Side-chain chemistry at a minibinder interface with a Thermoprotei selenoprotein

A site built from a helix and a neighbouring strand poses a mixed chemical problem: a binder has to cover nonpolar side chains, accommodate the charges beside them and find partners for exposed backbone groups. The target here, a selenoprotein from Thermoprotei, presented such a surface to a 72-residue minibinder. All structures and binding outcomes described below were predicted by computation, and none was measured.

The target sequence was: MPIDIKIVYCKPCGFLPRALGLAEELLKYLSDINVTLTPGSNGIFDVYVNGELRFSRYQSRRFPEPNEIIEMVQRASPQP

The starting binder was: GGEEGGGSPEITASVLRRLMRNMPRVFEALKRGESPEVIKRMAEGYSREDRRAVIRVLRNMADDFNEEEEEQ

Predicted complex (target, then binder):
């Protein structure tokens, strides 16, 4: 079953380039994933894996590293 | 439950894969934050579907910063 990844990024903050880079890394390193980039506001940069919030810029006070998101996705996947 | 399909899917994996595969130079420029005018010019000569994918990404950029500048 594909893993759904949603990246919510602050459009007026100019965070789309960062969201594109993260999505590229995820698509290159993971199989059977869906990735959606969804605009938001107010400085948001959140990553959901299968509908669960797994990373928030608000909480972490930084942008996510691709490797940490990749590991979260692997934990959410039962890996047949 | 009453799971909502969420907001409109703005940029999907299908769009991203198309850009990465068919238009790698344009995709790199998007990651650099090049202006929409530069991106559109780089996309000339590509298929209609490829250019549509570019426009979808451009619509998700900060689009109104140059619409009206604050005057001081």
């Amino acid at each position: 079953m594909p893993i759904d990844i949603k990246i919510v990024y602050c459009k007026p903050c100019g965070f789309l380039p960062r969201a594109l880079g993260l999505a590229e890394e995820l698509l290159k390193y993971l199989s059977d994933i869906n990735v959606t980039l969804t605009p938001g506001s107010n400085g948001i940069f959140d990553v959901y894996v299968n509908g669960e919030l797994r990373f928030s810029r608000y909480q972490s006070r930084r942008f996510p590293e691709p490797n940490e998101i990749i590991e979260m996705v692997q934990r959410a996947s039962p890996q047949p | 439950g009453g799971e909502e399909g969420g907001g409109s899917p703005e940029i999907t994996a299908s769009v991203l894969r198309r850009l990465m595969r068919n238009m790698p130079r344009v995709f790199e420029a998007l990651k650099r934050g090049e202006s929409p005018e530069v991106i559109k010019r780089m996309a000339e000569g590509y298929s209609r579907e490829d250019r549509r994918a570019v426009i979808r990404v451009l619509r998700n950029m900060a689009d109104d910063f140059n619409e009206e500048e604050e005057e001081q």

In the starting model, binder Ile11 and Ala13 formed backbone hydrogen bonds with target Leu37 and Val35 on the strand. Along the target helix, binder Leu16, Arg17 and Met20 gathered around target Leu27, while binder Phe27 and Lys31 covered target Leu20 and Glu24. Binder residues 59 to 62 met target Tyr9, Lys11, Pro12 and Leu16. Each candidate was made by editing the incumbent, the best binder to that point, and was compared with it.

The first candidate combined p.Glu10Gln, p.Arg17Leu and p.Lys31Leu, and ranked far lower. It could not be placed reliably on the target, so its new contacts were unknown. Removing the salt bridge from binder Lys31 to target Glu24 was a plausible cost, but could not be separated from the other changes.

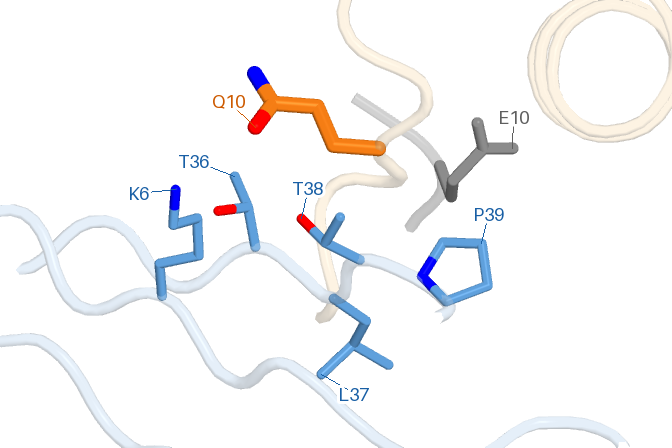
The p.Glu10Gln edit near target Thr36, Leu37 and Thr38, with the old side chain gray, the new one orange and target residues blue. Dashes in these pictures mark polar contacts in a single prediction; the text follows the consensus of the predictions, so the two can differ.

Together, p.Arg17Met, p.Asn60Leu and p.Ala62Gly were predicted to be harmless, without displacing the incumbent. Binder Met17 kept the contact with target Leu27. Leucine at binder position 60 gave up a side-chain hydrogen bond to target Tyr9 but reached target Pro39, while the glycine lost contact with target Pro12. These gains and losses may have cancelled.

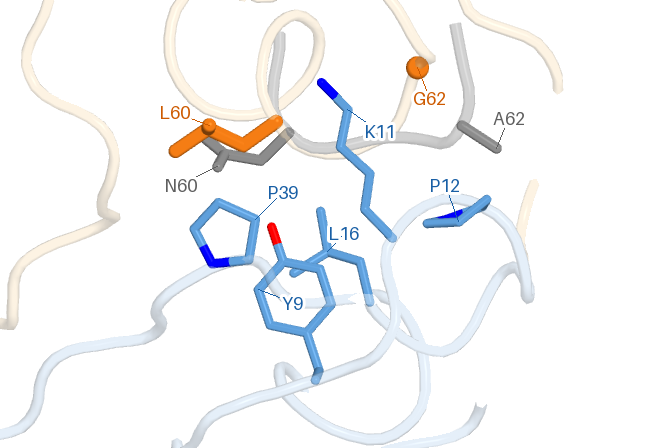
The p.Asn60Leu and p.Ala62Gly edits beside target Tyr9, Pro12 and Pro39.

With p.Ala13Thr, p.Leu30Met and p.Asn60His, predicted affinity rose, and this candidate became the incumbent. Binder Thr13 retained the backbone pairing with target Val35 and added a hydrogen bond from its hydroxyl. Binder His60 hydrogen-bonded to target Tyr9 and laid its ring against that residue and target Pro39. Binder Met30 stayed peripheral, and a salt bridge appeared between binder Asp63 and target Lys11. The threonine and histidine seemed the likeliest contributors, although neither was tested alone.

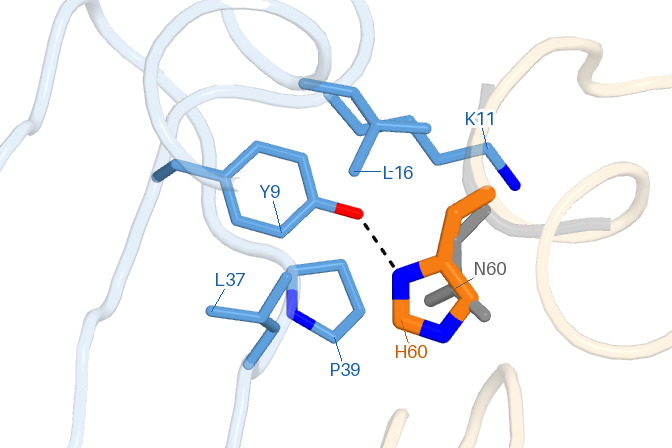
The p.Asn60His edit among target Tyr9, Lys11 and Pro39.

The set p.Glu10Leu, p.Met20Trp and p.Met61Val was computed to be strongly unfavorable. Leucine could not keep the glutamate's hydrogen bond to target Thr38, tryptophan lost the methionine's contact with target Leu27, and the shorter valine scarcely reached target Leu16. The salt bridge to target Lys11 also disappeared, so the damage may have been distributed.

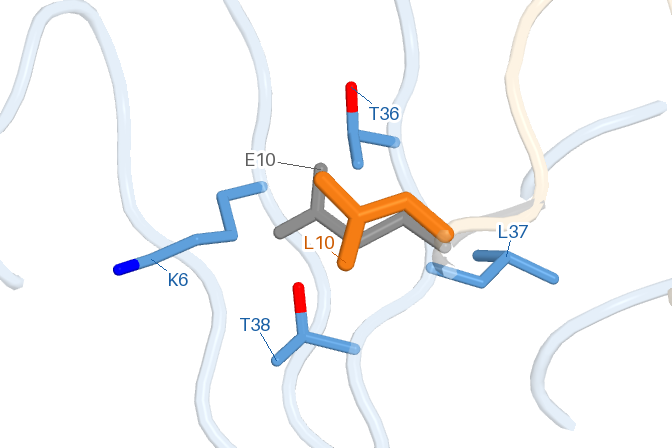
The p.Glu10Leu edit beside target Thr36 and Thr38.

A candidate carrying p.Ser8Val, p.Ile11Tyr and p.Arg59Tyr ranked much lower. Binder Ile11 had engaged target Leu37 through both backbone and side chain, whereas Tyr11, like Val8 in the same loop, found no lasting partner. Binder Tyr59 preserved the backbone hydrogen bond to target Lys11, which pointed to the disrupted strand pairing as the likelier cause.

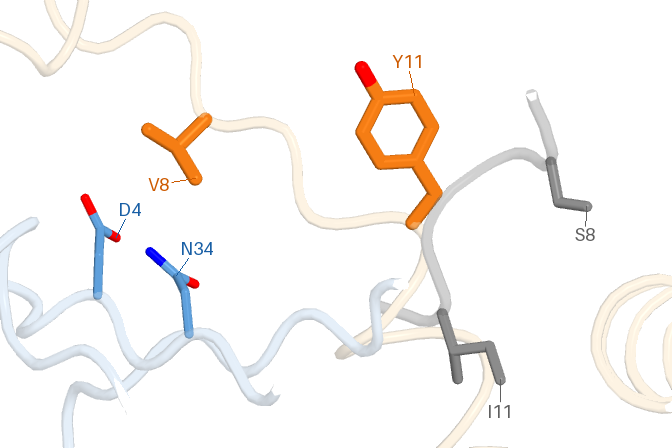
The p.Ile11Tyr and p.Ser8Val edits with target Asp4 and Asn34, the old binder superposed on the new pose.

Predicted affinity fell sharply with p.Leu16Phe, p.Arg17Ala and p.Phe27Glu. In the binder's first helix, Phe16 still found nonpolar partners, and Ala17 lost only marginal contacts. In its second helix, however, a ring covering target Leu20 and Glu24 became a carboxylate close to that same glutamate, probably exchanging useful packing for repulsion.

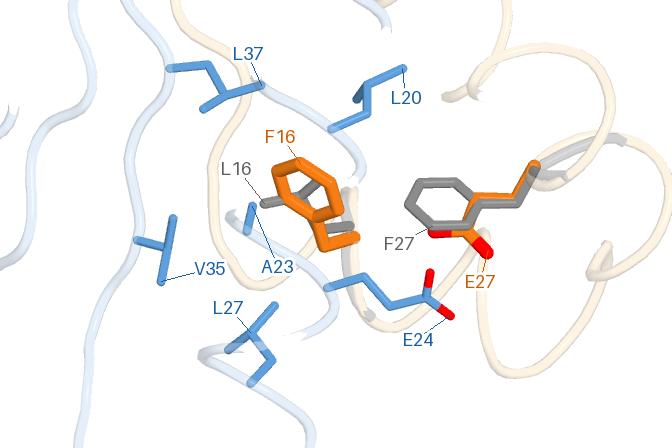
The p.Leu16Phe and p.Phe27Glu edits facing target Leu20, Glu24 and Leu27.

The edits p.Glu10Lys, p.Phe27Trp and p.Met30Lys were predicted to be very harmful in combination. Binder Trp27 gained a hydrogen bond to target Glu24, but those to target Thr38 and Lys11 were lost. Binder Lys30 also brought a charged side chain against target Leu20, where shielding it from water may have been costly.

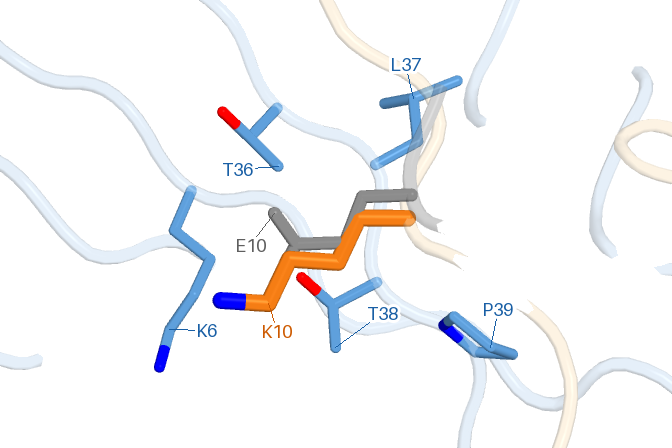
The p.Glu10Lys edit near target Lys6, Thr36 and Thr38.

Introducing p.Met20Phe, p.Val57Leu and p.Arg59Lys gave a far lower rank. Binder Phe20 kept target Leu27 but lost target Glu24, binder Leu57 reached target Leu20, and binder Lys59 retained its backbone hydrogen bond. Since packing was also gained elsewhere, the contacts did not readily explain so large a decline.

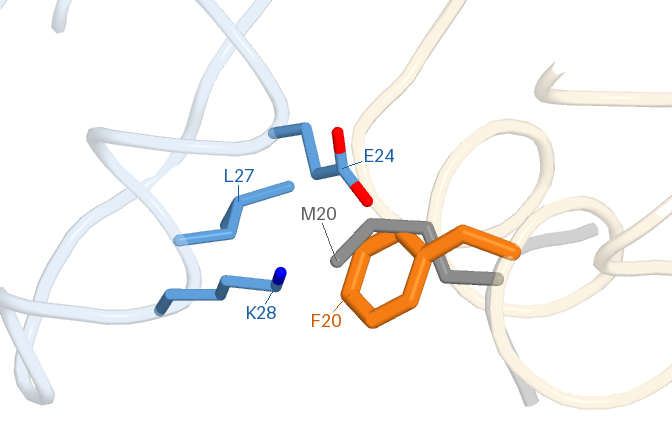
The p.Met20Phe edit beside target Glu24, Leu27 and Lys28.

The combination of p.Arg17Glu, p.Met30Thr and p.Lys31Tyr was computed to be highly unfavorable. Binder Glu17 remained marginal, and binder Thr30 met target Leu20. The tyrosine spread along the target helix but offered target Glu24 a neutral hydrogen bond in place of a salt bridge. Both candidates lacking binder Lys31 had thus fared badly, suggesting that its charge mattered.

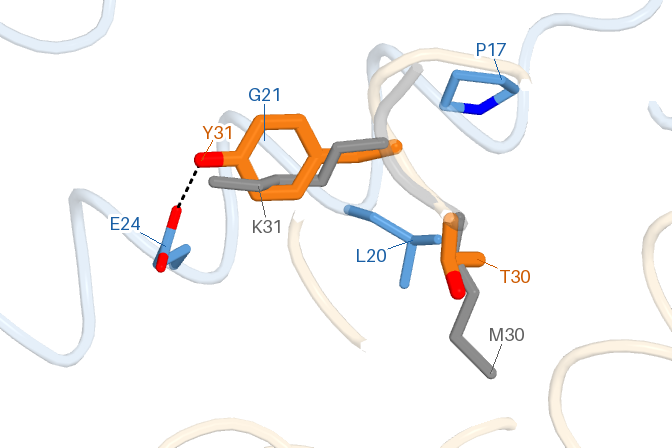
The p.Lys31Tyr and p.Met30Thr edits against target Pro17, Leu20, Gly21 and Glu24.

After p.Ser14Ala, p.Glu37His and p.Ala62Ser, the rank was essentially unchanged, and the incumbent stood. Binder positions 14 and 37 had no persistent contact before or after, and position 62 only grazed target Lys11. This tolerance was consistent with their lying outside the main interface.

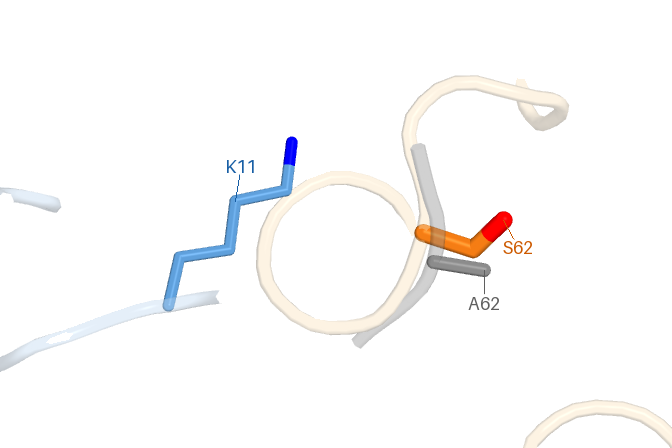
The p.Ala62Ser edit near target Lys11.

With p.Glu10Asp, p.Leu16Trp and p.Val57Phe, predicted affinity fell steeply. Binder Trp16 spanned the target helix and strand, and binder Phe57 reached target Leu20. The shorter aspartate, though, lost the hydrogen bond to target Thr38, and binder Lys31 drew away from target Gly21. The larger rings may have disturbed the fit despite touching more of the target.

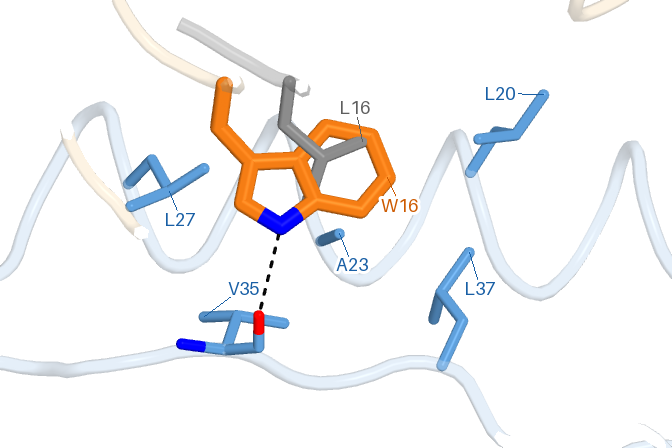
The p.Leu16Trp edit among target Leu20, Ala23, Leu27, Val35 and Leu37.

The candidate with p.Ile11His, p.Met20Asp and p.Phe27Met ranked far below the incumbent. Binder His11 lost the pairing with target Leu37, as tyrosine had. Binder Asp20 abandoned target Leu27 and put a negative charge beside target Glu24. Binder Met27 preserved the phenylalanine's contacts, making it the least suspect edit.

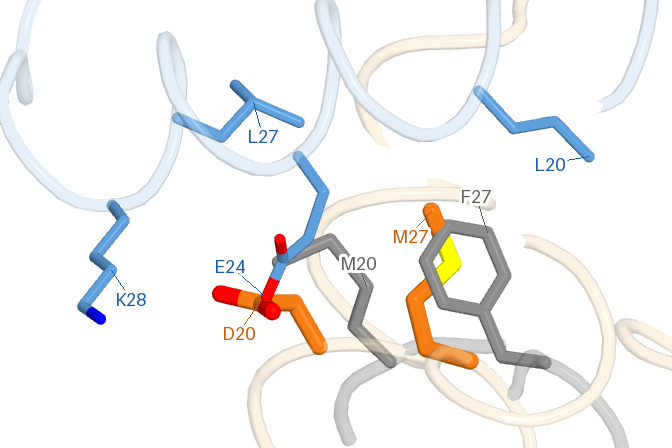
The p.Met20Asp and p.Phe27Met edits facing target Leu20, Glu24 and Leu27.

Jointly, p.Ser8Pro, p.Ala62Ser and p.Asn66Ser were predicted to be helpful, and all were carried into a new incumbent. Binder Ser8 had only brushed target Lys11, whereas proline settled against target Pro39 and may also have stiffened the loop. The contacts at binder positions 62 and 66 did not change, so proline was the most plausible source of the gain, although it was not isolated.

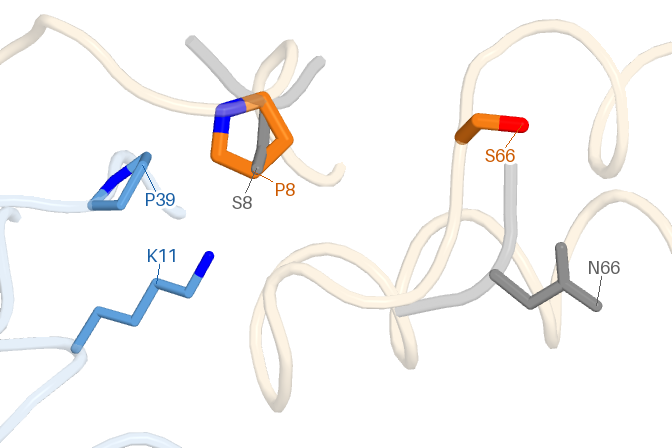
The p.Ser8Pro and p.Asn66Ser edits with target Lys11 and Pro39.

Applying p.Val57Ala, p.Ser62Asn and p.Asp63Lys lowered predicted affinity greatly. Binder positions 57 and 62 had made only glancing contacts, but binder Asp63 had formed a salt bridge with target Lys11. Reversing its charge removed that attraction, the simplest explanation for the loss.

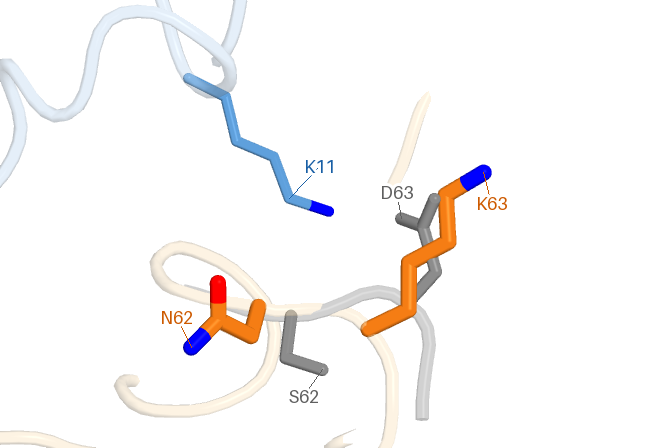
The p.Asp63Lys and p.Ser62Asn edits near target Lys11.

The edits p.Gly2Gln, p.Gly5Leu and p.Glu28Asp were computed to be roughly neutral and were not retained. Binder positions 2 and 5 remained disengaged. Shortening the acid at binder position 28 still left a negative charge near target Glu24, so any repulsion presumably persisted.

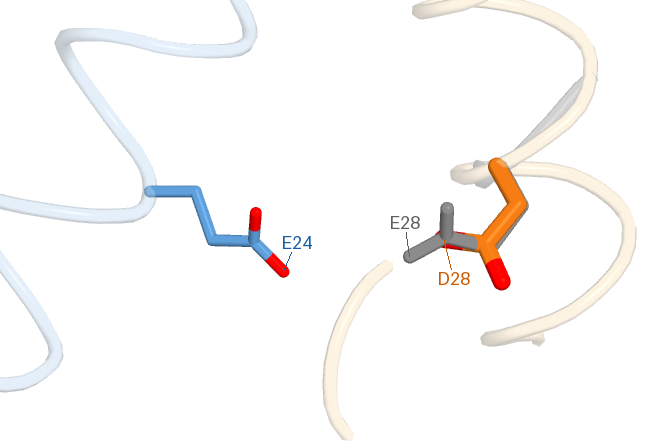
The p.Glu28Asp edit beside target Glu24.

A candidate bearing p.Glu4Trp, p.Glu10Thr and p.Gly33Tyr ranked about level with the incumbent, which was kept. The salt bridge from binder Glu4 to target Lys6 vanished, and binder position 10 shifted from target Thr36 to Thr38. Binder Tyr33 gained contact with target Gly14 and Pro17, perhaps in compensation.

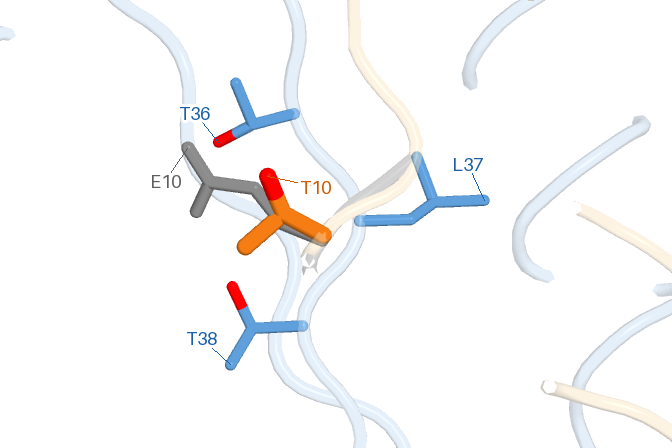
The p.Glu10Thr edit along target Thr36, Leu37 and Thr38.

The set p.Glu3Ala, p.Glu4Lys and p.Phe27Leu was predicted to be harmless but was not adopted. Binder position 3 remained free, and loss of the salt bridge to target Lys6 was again tolerated. Leucine at binder position 27 still covered target Leu20 and Glu24, suggesting that an aromatic ring was not essential there.

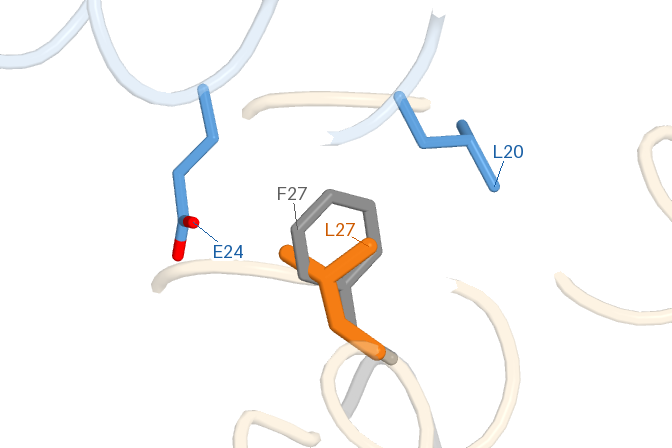
The p.Phe27Leu edit against target Leu20 and Glu24.

With p.Gly1Asp, p.Glu10Tyr and p.Ile11Glu, the design ranked far lower. Binder position 1 stayed out of contact, but Glu11 lost the backbone bond and packing with target Leu37. Binder Tyr10 no longer rested on target Thr36, and binder Pro8 left target Pro39, as though the loop had slipped from the strand.

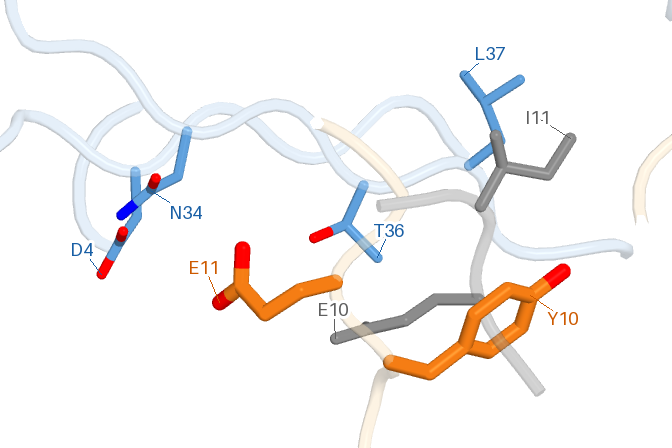
The p.Ile11Glu and p.Glu10Tyr edits near target Asn34, Thr36 and Leu37, the old binder superposed on the new pose.

The best design overall therefore carried p.Ser8Pro, p.Ala13Thr, p.Leu30Met, p.Asn60His, p.Ala62Ser and p.Asn66Ser. It ranked far higher than the start, and its interface was predicted with confidence.

Its sequence was: GGEEGGGPPEITTSVLRRLMRNMPRVFEAMKRGESPEVIKRMAEGYSREDRRAVIRVLRHMSDDFSEEEEEQ

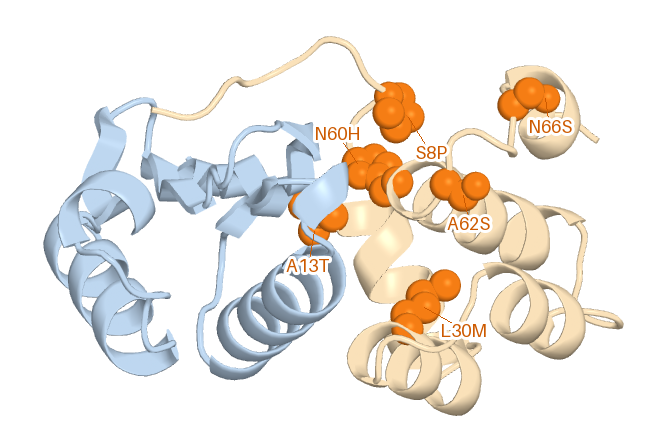
The final complex, with the target pale blue, the binder pale orange and side chains that differ from the start shown as orange spheres.

Because edits always came in groups, the preferences of individual positions remained inferences. Along the target strand, the predictions favored backbone pairing with Leu37 and Val35, supplied by binder Ile11 and by Thr13 with its additional hydroxyl bond. Every candidate replacing that isoleucine lost the pairing with target Leu37 and ranked far lower. Nearby, they favored binder Pro8 and His60 around target Pro39, with the histidine also bonding to target Tyr9, and binder Met61 against target Leu16.

Against the target helix, the predictions favored moderately sized nonpolar side chains on the binder: leucine at 16, methionine at 20, and phenylalanine or leucine at 27. They also favored complementary charges, with binder Lys31 facing target Glu24 and binder Asp63 facing target Lys11, whereas the salt bridge to target Lys6 appeared dispensable. They disfavored candidates that placed acids at binder positions 20 or 27, close to target Glu24, or aromatic rings at binder positions 16 or 20, even when the added bulk created new contacts.